Q: The target is ATP synthase F1 subunit epsilon from the Bacteroidota/Chlorobiota group: MNIEILTLEKKILSIEAKSVIVPGKNGKFEMLNNHAPIISILDKGTIKVTDINKKEQFVDILGGSIEMFNNKITILAETE

The starting nanobody, numbered sequentially along its chain, is: EVQLVESGGGVVQPGGSLRLSCAASGFTVSEAISYWYRQAAGIERELIASIFLSGITAYVDSVKGRFTISRDNSENTMYLQMNSLRAEDTGLYYCASLRRLAGDPFSARRYWGQGTLVTVSS

In silico complex, binder last:
Amino acid sequence: MNIEILTLEKKILSIEAKSVIVPGKNGKFEMLNNHAPIISILDKGTIKVTDINKKEQFVDILGGSIEMFNNKITILAETE
Amino acid sequence: EVQLVESGGGVVQPGGSLRLSCAASGFTVSEAISYWYRQAAGIERELIASIFLSGITAYVDSVKGRFTISRDNSENTMYLQMNSLRAEDTGLYYCASLRRLAGDPFSARRYWGQGTLVTVSS
Repeated sequence: MNIEILTLEKKILSIEAKSVIVPGKNGKFEMLNNHAPIISILDKGTIKVTDINKKEQFVDILGGSIEMFNNKITILAETE
Repeated sequence: EVQLVESGGGVVQPGGSLRLSCAASGFTVSEAISYWYRQAAGIERELIASIFLSGITAYVDSVKGRFTISRDNSENTMYLQMNSLRAEDTGLYYCASLRRLAGDPFSARRYWGQGTLVTVSS
């Protein structure tokens, strides 16, 4: 699946990923390939992205939103 | 029932100012992430400003320093103050809010206003 992590000012990350873990209201949750469409609000925490080569990347955020549609994930993040 | 209603659009000279309002009903603006988008003719709708749950604001470069998003919790209303307007700011301006659904802690829904037209012409 394709993932983009953005602020309004710049693109933080844009890669093909096998999974992403995000900080939700009630704890972390994981988005996998072919997940049903969803929009969610993210709390302060760490986004963990696992790419197709099993390499892990981490992005700390103060909050934001995640949208998944057609196997594409867009995260709009507040990083300060 | 959730509703967003924009107002304050109009015709203004270059260099002028306008204040857009977005009155919310059916939810509290402080419990949502709120946005302003604009759409010029023939172009996709563009996010230009955001106010996060924390109250921190962010802007795209083309409006930073000229536009200010804010919210007034007592009036349940979000605003966009637009200063130093330019011809390229002409377009239809939409407010939007993203809020969590009460029965599903993993889901949120984005709500849109109808849009208000801003025309900057000499």

A: Every structure and binding effect here is computed, not measured.

Q: The first design makes L98D and R110K in the binder's CDR3. Leu98 rests against target Ile39 and Ile41, and Arg110 forms a salt bridge with target Glu67. Is this harmful or helpful to the complex?

A: Very harmful, by prediction. No reliable bound structure emerges. A carboxylate probably suits the two isoleucines poorly, though the lysine may contribute too.

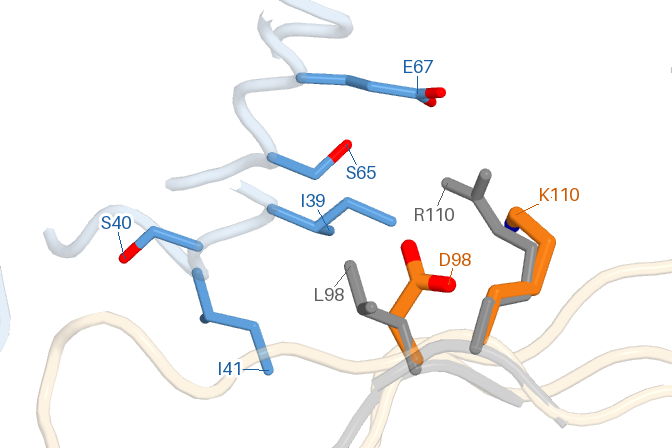
L98D and R110K are overlaid on the earlier pose near target Ile39, Ile41 and Glu67, with old side chains gray, new ones orange and target residues blue. Throughout, dashed lines are the polar contacts of just the one model drawn; the text counts only contacts that most of the models share.

Q: Next come R100A and S107D. Binder Arg100 lies against target Lys25 and Ile41, hydrogen-bonds to the Ile41 backbone and pairs with Asp43, while binder Ser107 grazes target Ile38 and Ile39. Is this a worse binder than the incumbent, our starting design?

A: Yes, it is predicted to bind far worse. Its placement is uncertain, but alanine cannot supply arginine's salt bridge or reach, a likely cost.

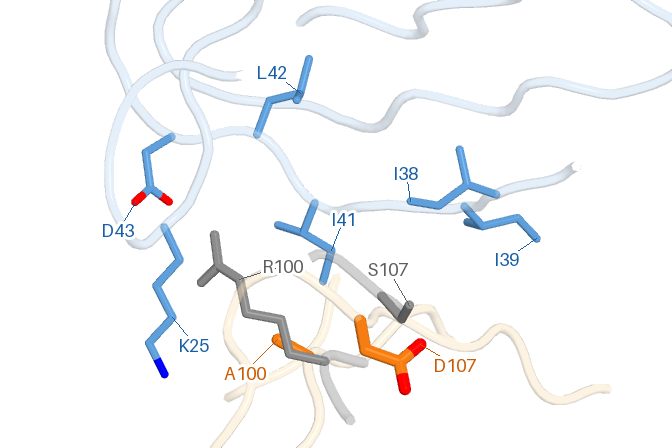
R100A and S107D are overlaid on the earlier pose near target Ile38, Ile41 and Asp43.

Q: R100E and S107R change those same positions, joined by R99K, where binder Arg99 only brushes target Ile41. True or false: these mutations weaken the binder.

A: True, predicted binding is much weaker, with no dependable pose. Glutamate at 100 could repel target Asp43, although its effect isn't separated from the others.

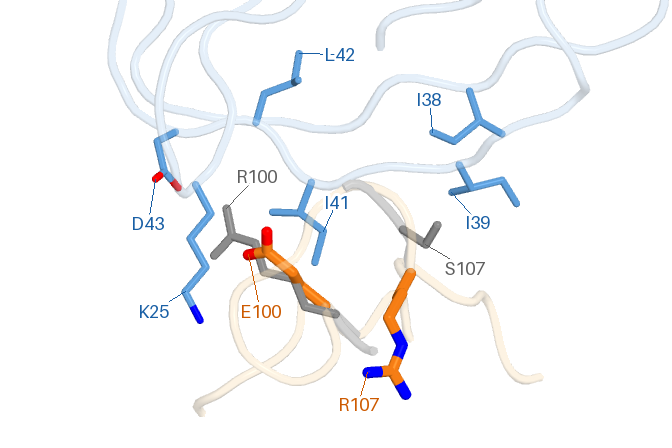
R100E and S107R are superimposed on the earlier pose beside target Lys25, Ile38 and Asp43.

Q: Binder Ala58 touches target Leu8. Binder Phe106 leans on target Phe29, and its backbone hydrogen-bonds to target Ser40. Are A58L and F106G, together with S107D, bad news for binding?

A: Yes, modelled binding suffers, and the new contacts are unresolved. Leucine might crowd target Leu8, while glycine removes a ring and may loosen CDR3.

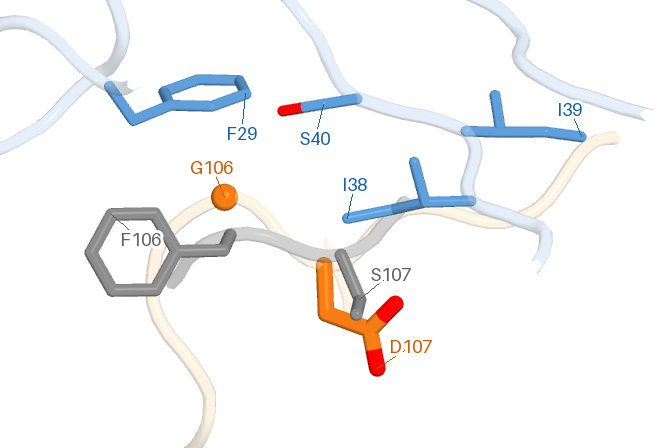
F106G and S107D are placed on the earlier pose near target Phe29, Ile38 and Ser40.

Q: Would Y59N, F106Y and A108T disrupt binding? Besides the Phe106 contacts, binder Tyr59 skims target Leu8 and Glu9, and binder Ala108 nestles against target Ile39, Ser40 and Ile41, sharing a backbone hydrogen bond with Ile39.

A: Yes, binding is predicted to decline. No clear pose is available, but branched threonine may fit badly where the two backbones meet.

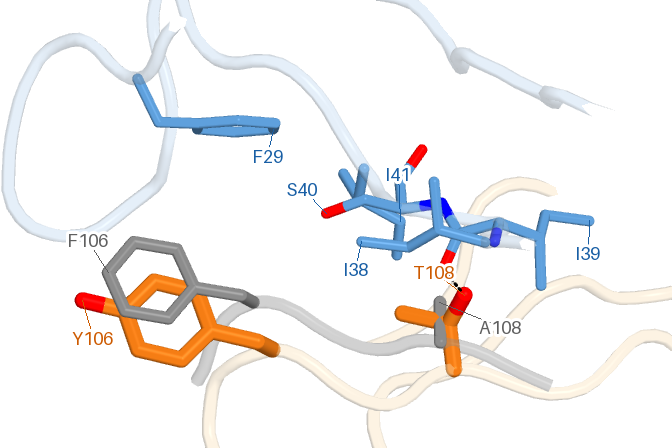
A108T and F106Y appear with target Phe29, Ile39, Ser40 and Ile41.

Q: Binder Ile33, in CDR1, contacts target Ile41 and Gly64, and binder Ile56, in CDR2, contacts target Glu78. Do I33Y and I56H harm or help the complex?

A: They harm it greatly in the prediction, leaving the binding geometry uncertain. Tyrosine may be too large for the space beside target Gly64, though histidine could share the blame.

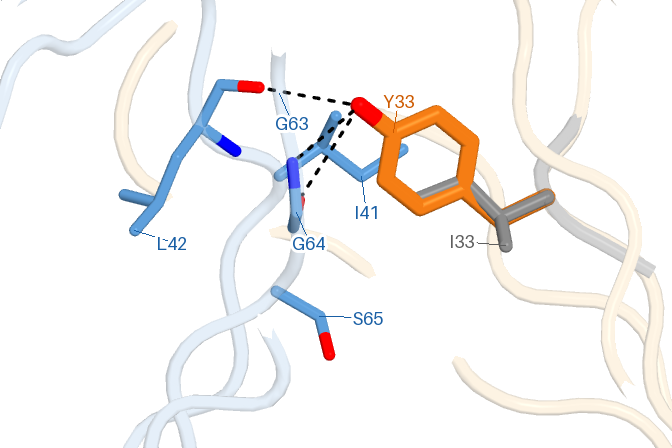
I33Y is shown beside target Ile41, Gly64 and Ser65.

Q: Now take I56S and S107L, with binder Ile56 against target Glu78 and binder Ser107 just reaching target Ile38 and Ile39. Does this design bind worse than the incumbent?

A: No, it is predicted to bind far better and becomes the incumbent, so both mutations carry forward. Ser56 hydrogen-bonds to target Glu78, and Leu107 settles against target Ile38. Each plausibly matches its neighbor better, hydroxyl with carboxylate and hydrocarbon with hydrocarbon, but their shares of the gain are unknown.

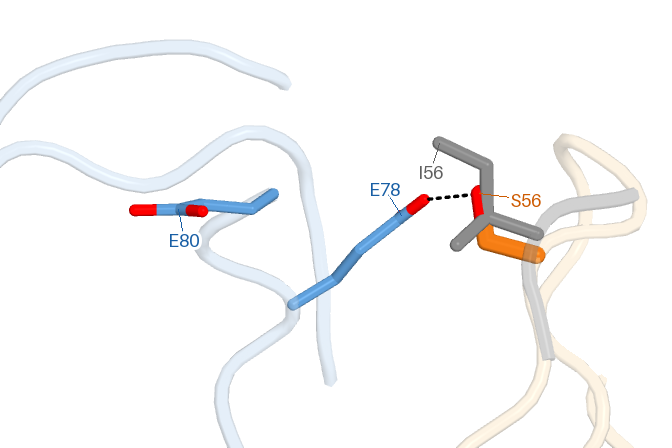
I56S is shown with target Glu78 and Glu80.

Q: Next are S34M, T57A and F106E. Binder Ser34 and Thr57 have no lasting target contact, while Phe106 meets target Phe29 and Ser40. True or false: this makes a weaker binder.

A: False, it is computed to be stronger, and all three mutations join the incumbent. Glu106 keeps the backbone bond to target Ser40 and lies against target Asn26, hydrogen-bonding to its side chain and backbone. Binder Pro105 now touches target Lys25, although binder Arg100 also sits near that like charge. The added hydrogen bonds may explain the gain, but Met34 and Ala57, still without steady contacts, could act indirectly.

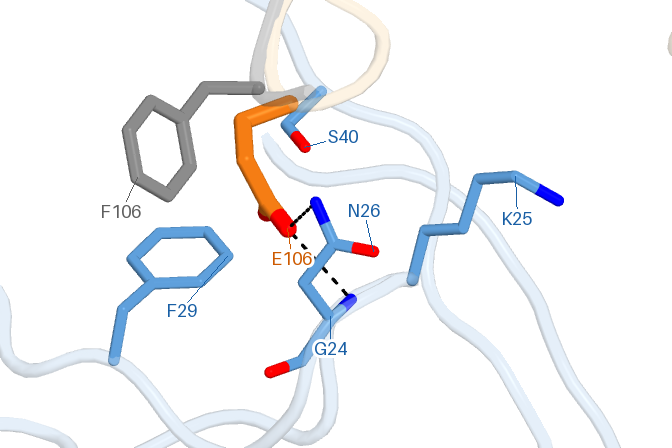
F106E appears among target Lys25, Asn26, Phe29 and Ser40.

Q: Binder Phe52 covers target Gly64, Ala77 and Glu78. Binder Leu53 grazes target Ile41, and binder Tyr59 grazes target Leu8 and Glu9. Are F52L, L53A and Y59W bad news?

A: Yes, expected binding falls sharply. Leu52 touches target Gly63 and Glu78, Ala53 makes no steady contact, and Trp59 stays marginal. Binder Ser54 also loses its hydrogen bond to target Glu78, which suggests that the phenyl ring helps seat CDR2.

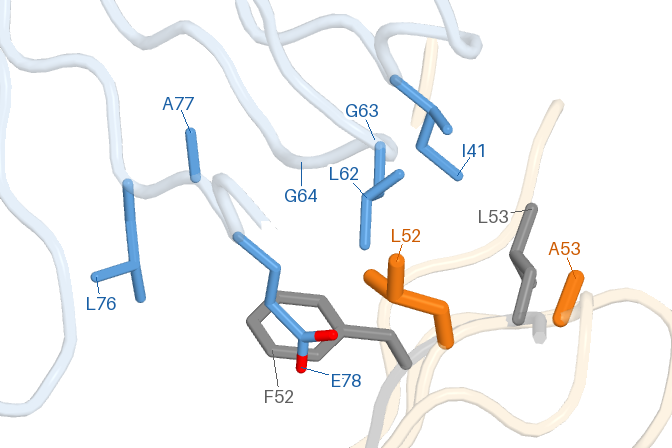
F52L and L53A are shown near target Ile41, Gly64, Ala77 and Glu78.

Q: Would L98S and R100K disrupt binding? Binder Leu98 covers target Ile39 and Ile41, and binder Arg100 engages target Lys25, Ile41 and Asp43.

A: Yes, severely, according to the prediction, and no trustworthy pose remains. Serine probably leaves the isoleucines exposed, while lysine keeps the charge but lacks arginine's spread of hydrogen-bond donors.

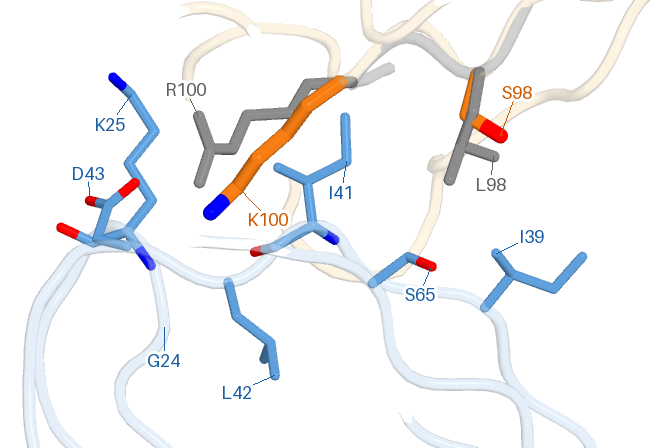
L98S and R100K are overlaid on the earlier pose near target Ile39, Ile41 and Asp43.

Q: I33A, A58G and R100A change the binder's contacts with target Ile41 and Gly64, with Leu8, and with Lys25, Ile41 and Asp43, respectively. Harmful or helpful?

A: Strongly harmful, as modelled. The new contacts can't be assigned, but shortening three interface side chains probably removes too much contact surface.

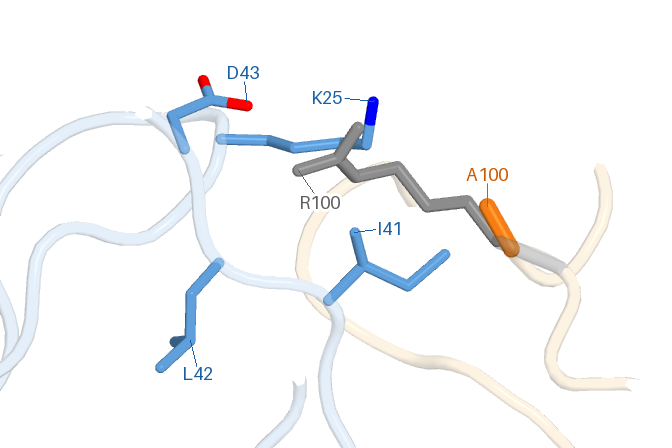
R100A is shown with target Lys25, Ile41 and Asp43.

Q: Consider A58M, L98N and E106F. Binder Ala58 meets target Leu8, Leu98 meets target Ile39 and Ile41, and Glu106 bonds to target Asn26 and Ser40. Is this a worse binder than the incumbent?

A: Yes, far worse by prediction, with no settled pose. Restoring phenylalanine gives up glutamate's hydrogen-bonding group, asparagine brings polarity to a hydrophobic patch, and methionine may crowd target Leu8. Any of these could matter.

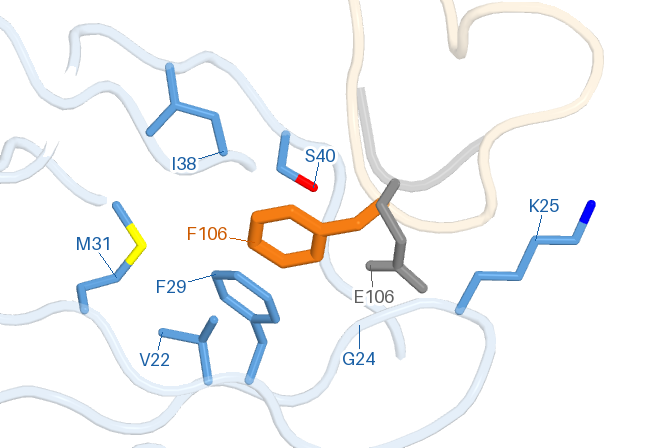
E106F appears near target Lys25, Phe29 and Ser40.

Q: Binder Arg100 pairs with target Asp43 and contacts Lys25 and Ile41, while binder Leu107 rests on target Ile38. True or false: R100K with L107N weakens binding.

A: True, computed binding is much weaker. Lys100 only brushes target Lys25 and Ile41, without the salt bridge or backbone hydrogen bond, and binder Pro105 loses its contact with Lys25. Asn107 still touches target Ile38, though it is more polar than leucine. Positive charge alone seems insufficient at 100.

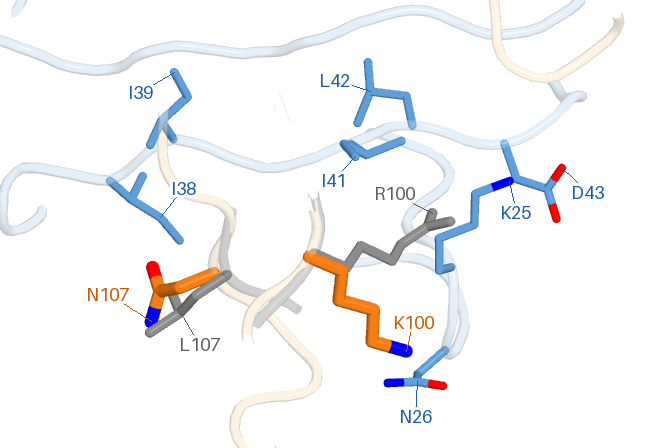
R100K and L107N are shown with target Lys25, Ile38, Ile41 and Asp43.

Q: What about I33A, G103S and E106Y? Binder Ile33 touches target Ile41 and Gly64, Gly103 has no steady target partner, and Glu106 bonds to target Asn26 and Ser40. Is that bad news?

A: Yes, predicted binding suffers heavily, and the binder has no clear placement. Lost packing at 33 and the missing carboxylate at 106 are both plausible causes.

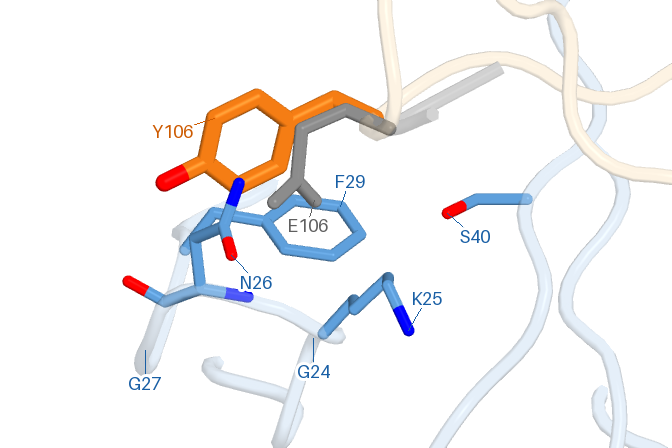
E106Y appears beside target Lys25, Asn26 and Phe29.

Q: Binder Ser56 hydrogen-bonds to target Glu78, and binder Arg110 pairs with target Glu67. Would S56Y and R110Y disrupt binding?

A: Yes, a large loss is predicted. Tyr56 lies against target Glu78 and Glu80, and Tyr110 against target Ile39. Ring packing apparently fails to repay the lost hydrogen bond and salt bridge.

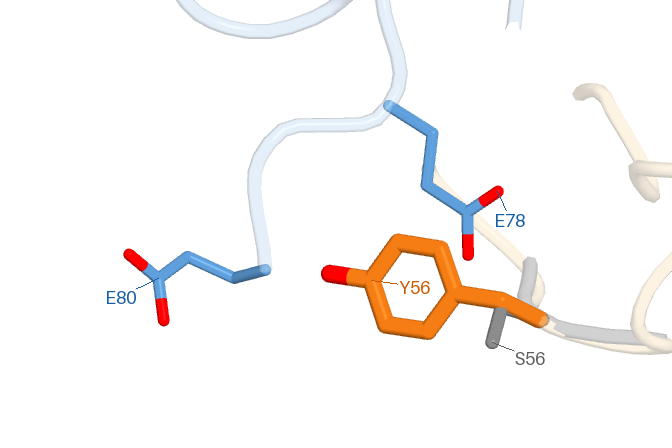
S56Y is shown beside target Glu78 and Glu80.

Q: Binder Tyr35 lightly touches target Ser65 and Leu76, and binder Leu53 skims target Ile41. Are Y35H and L53V harmful or helpful?

A: Very harmful, the prediction says. His35 grazes only target Leu76, Val53 has no steady contact, and binder Glu106 gains one with target Lys25. These small shifts don't explain so large a drop.

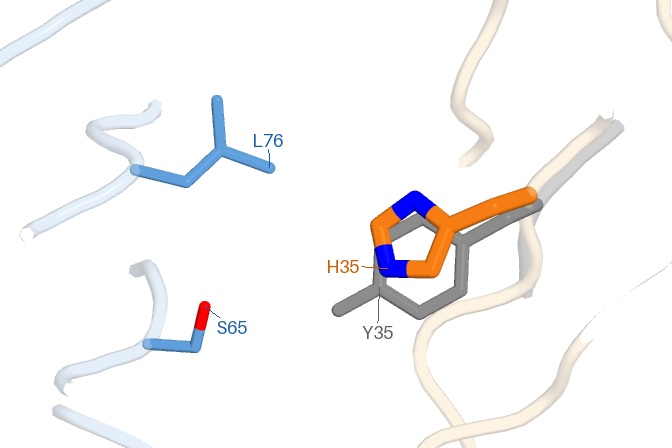
Y35H appears with target Ser65 and Leu76.

Q: Take F52M, R100W and E106N. Binder Phe52 covers target Gly64, Ala77 and Glu78, Arg100 engages target Lys25, Ile41 and Asp43, and Glu106 bonds to target Asn26 and Ser40. Does this bind worse than the incumbent?

A: Yes, it is expected to bind far worse, with no reliable pose. Tryptophan cannot form arginine's salt bridge, and losing the ring at 52 or the charge at 106 may add to the cost.

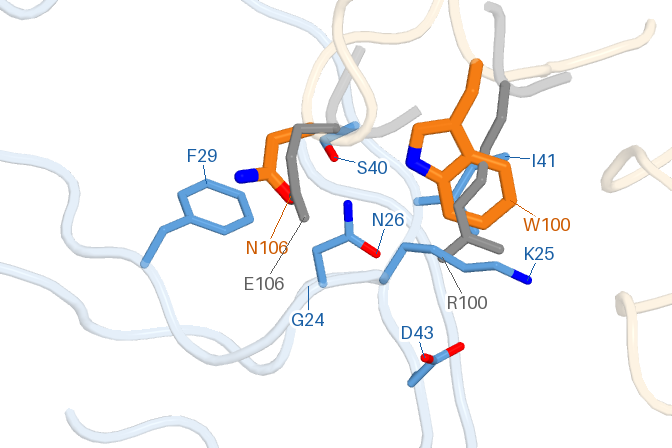
E106N and R100W are shown near target Asn26, Ile41 and Asp43.

Q: Which design is best overall?

A: The one carrying S34M, I56S, T57A, F106E and S107L. It is predicted to bind far better than the start, with moderate confidence in the modelled interface. Its sequence is: EVQLVESGGGVVQPGGSLRLSCAASGFTVSEAIMYWYRQAAGIERELIASIFLSGSAAYVDSVKGRFTISRDNSENTMYLQMNSLRAEDTGLYYCASLRRLAGDPELARRYWGQGTLVTVSS

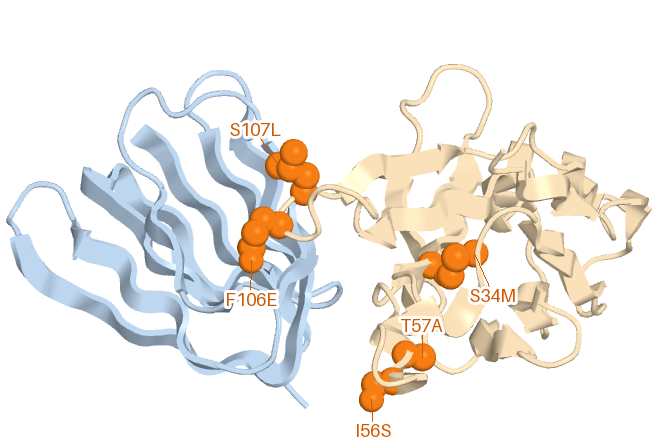
The whole final complex has the target in pale blue and the binder in pale orange, with side chains that differ from the start as orange spheres.

Q: What does this target want from a binder?

A: The predictions favor hydrophobic cover for target Ile38, Ile39 and Ile41, supplied by binder Ile33, Leu98, Leu107 and a small Ala108 whose backbone pairs with the target strand. They also favor aromatic Phe52 over target Gly64 and Ala77, and compact Ala58 beside target Leu8.

Around that core, they favor matched polar partners: Arg100 for target Asp43 and the Ile41 backbone, Arg110 for target Glu67, Ser54 and Ser56 for target Glu78, and Glu106 for target Asn26.

They disfavor designs that replace binder Arg100, even with lysine, put polar residues at 98, resize 33 or 58, or put rings at 56. Because the mutations all come in groups, each single-position preference remains an inference.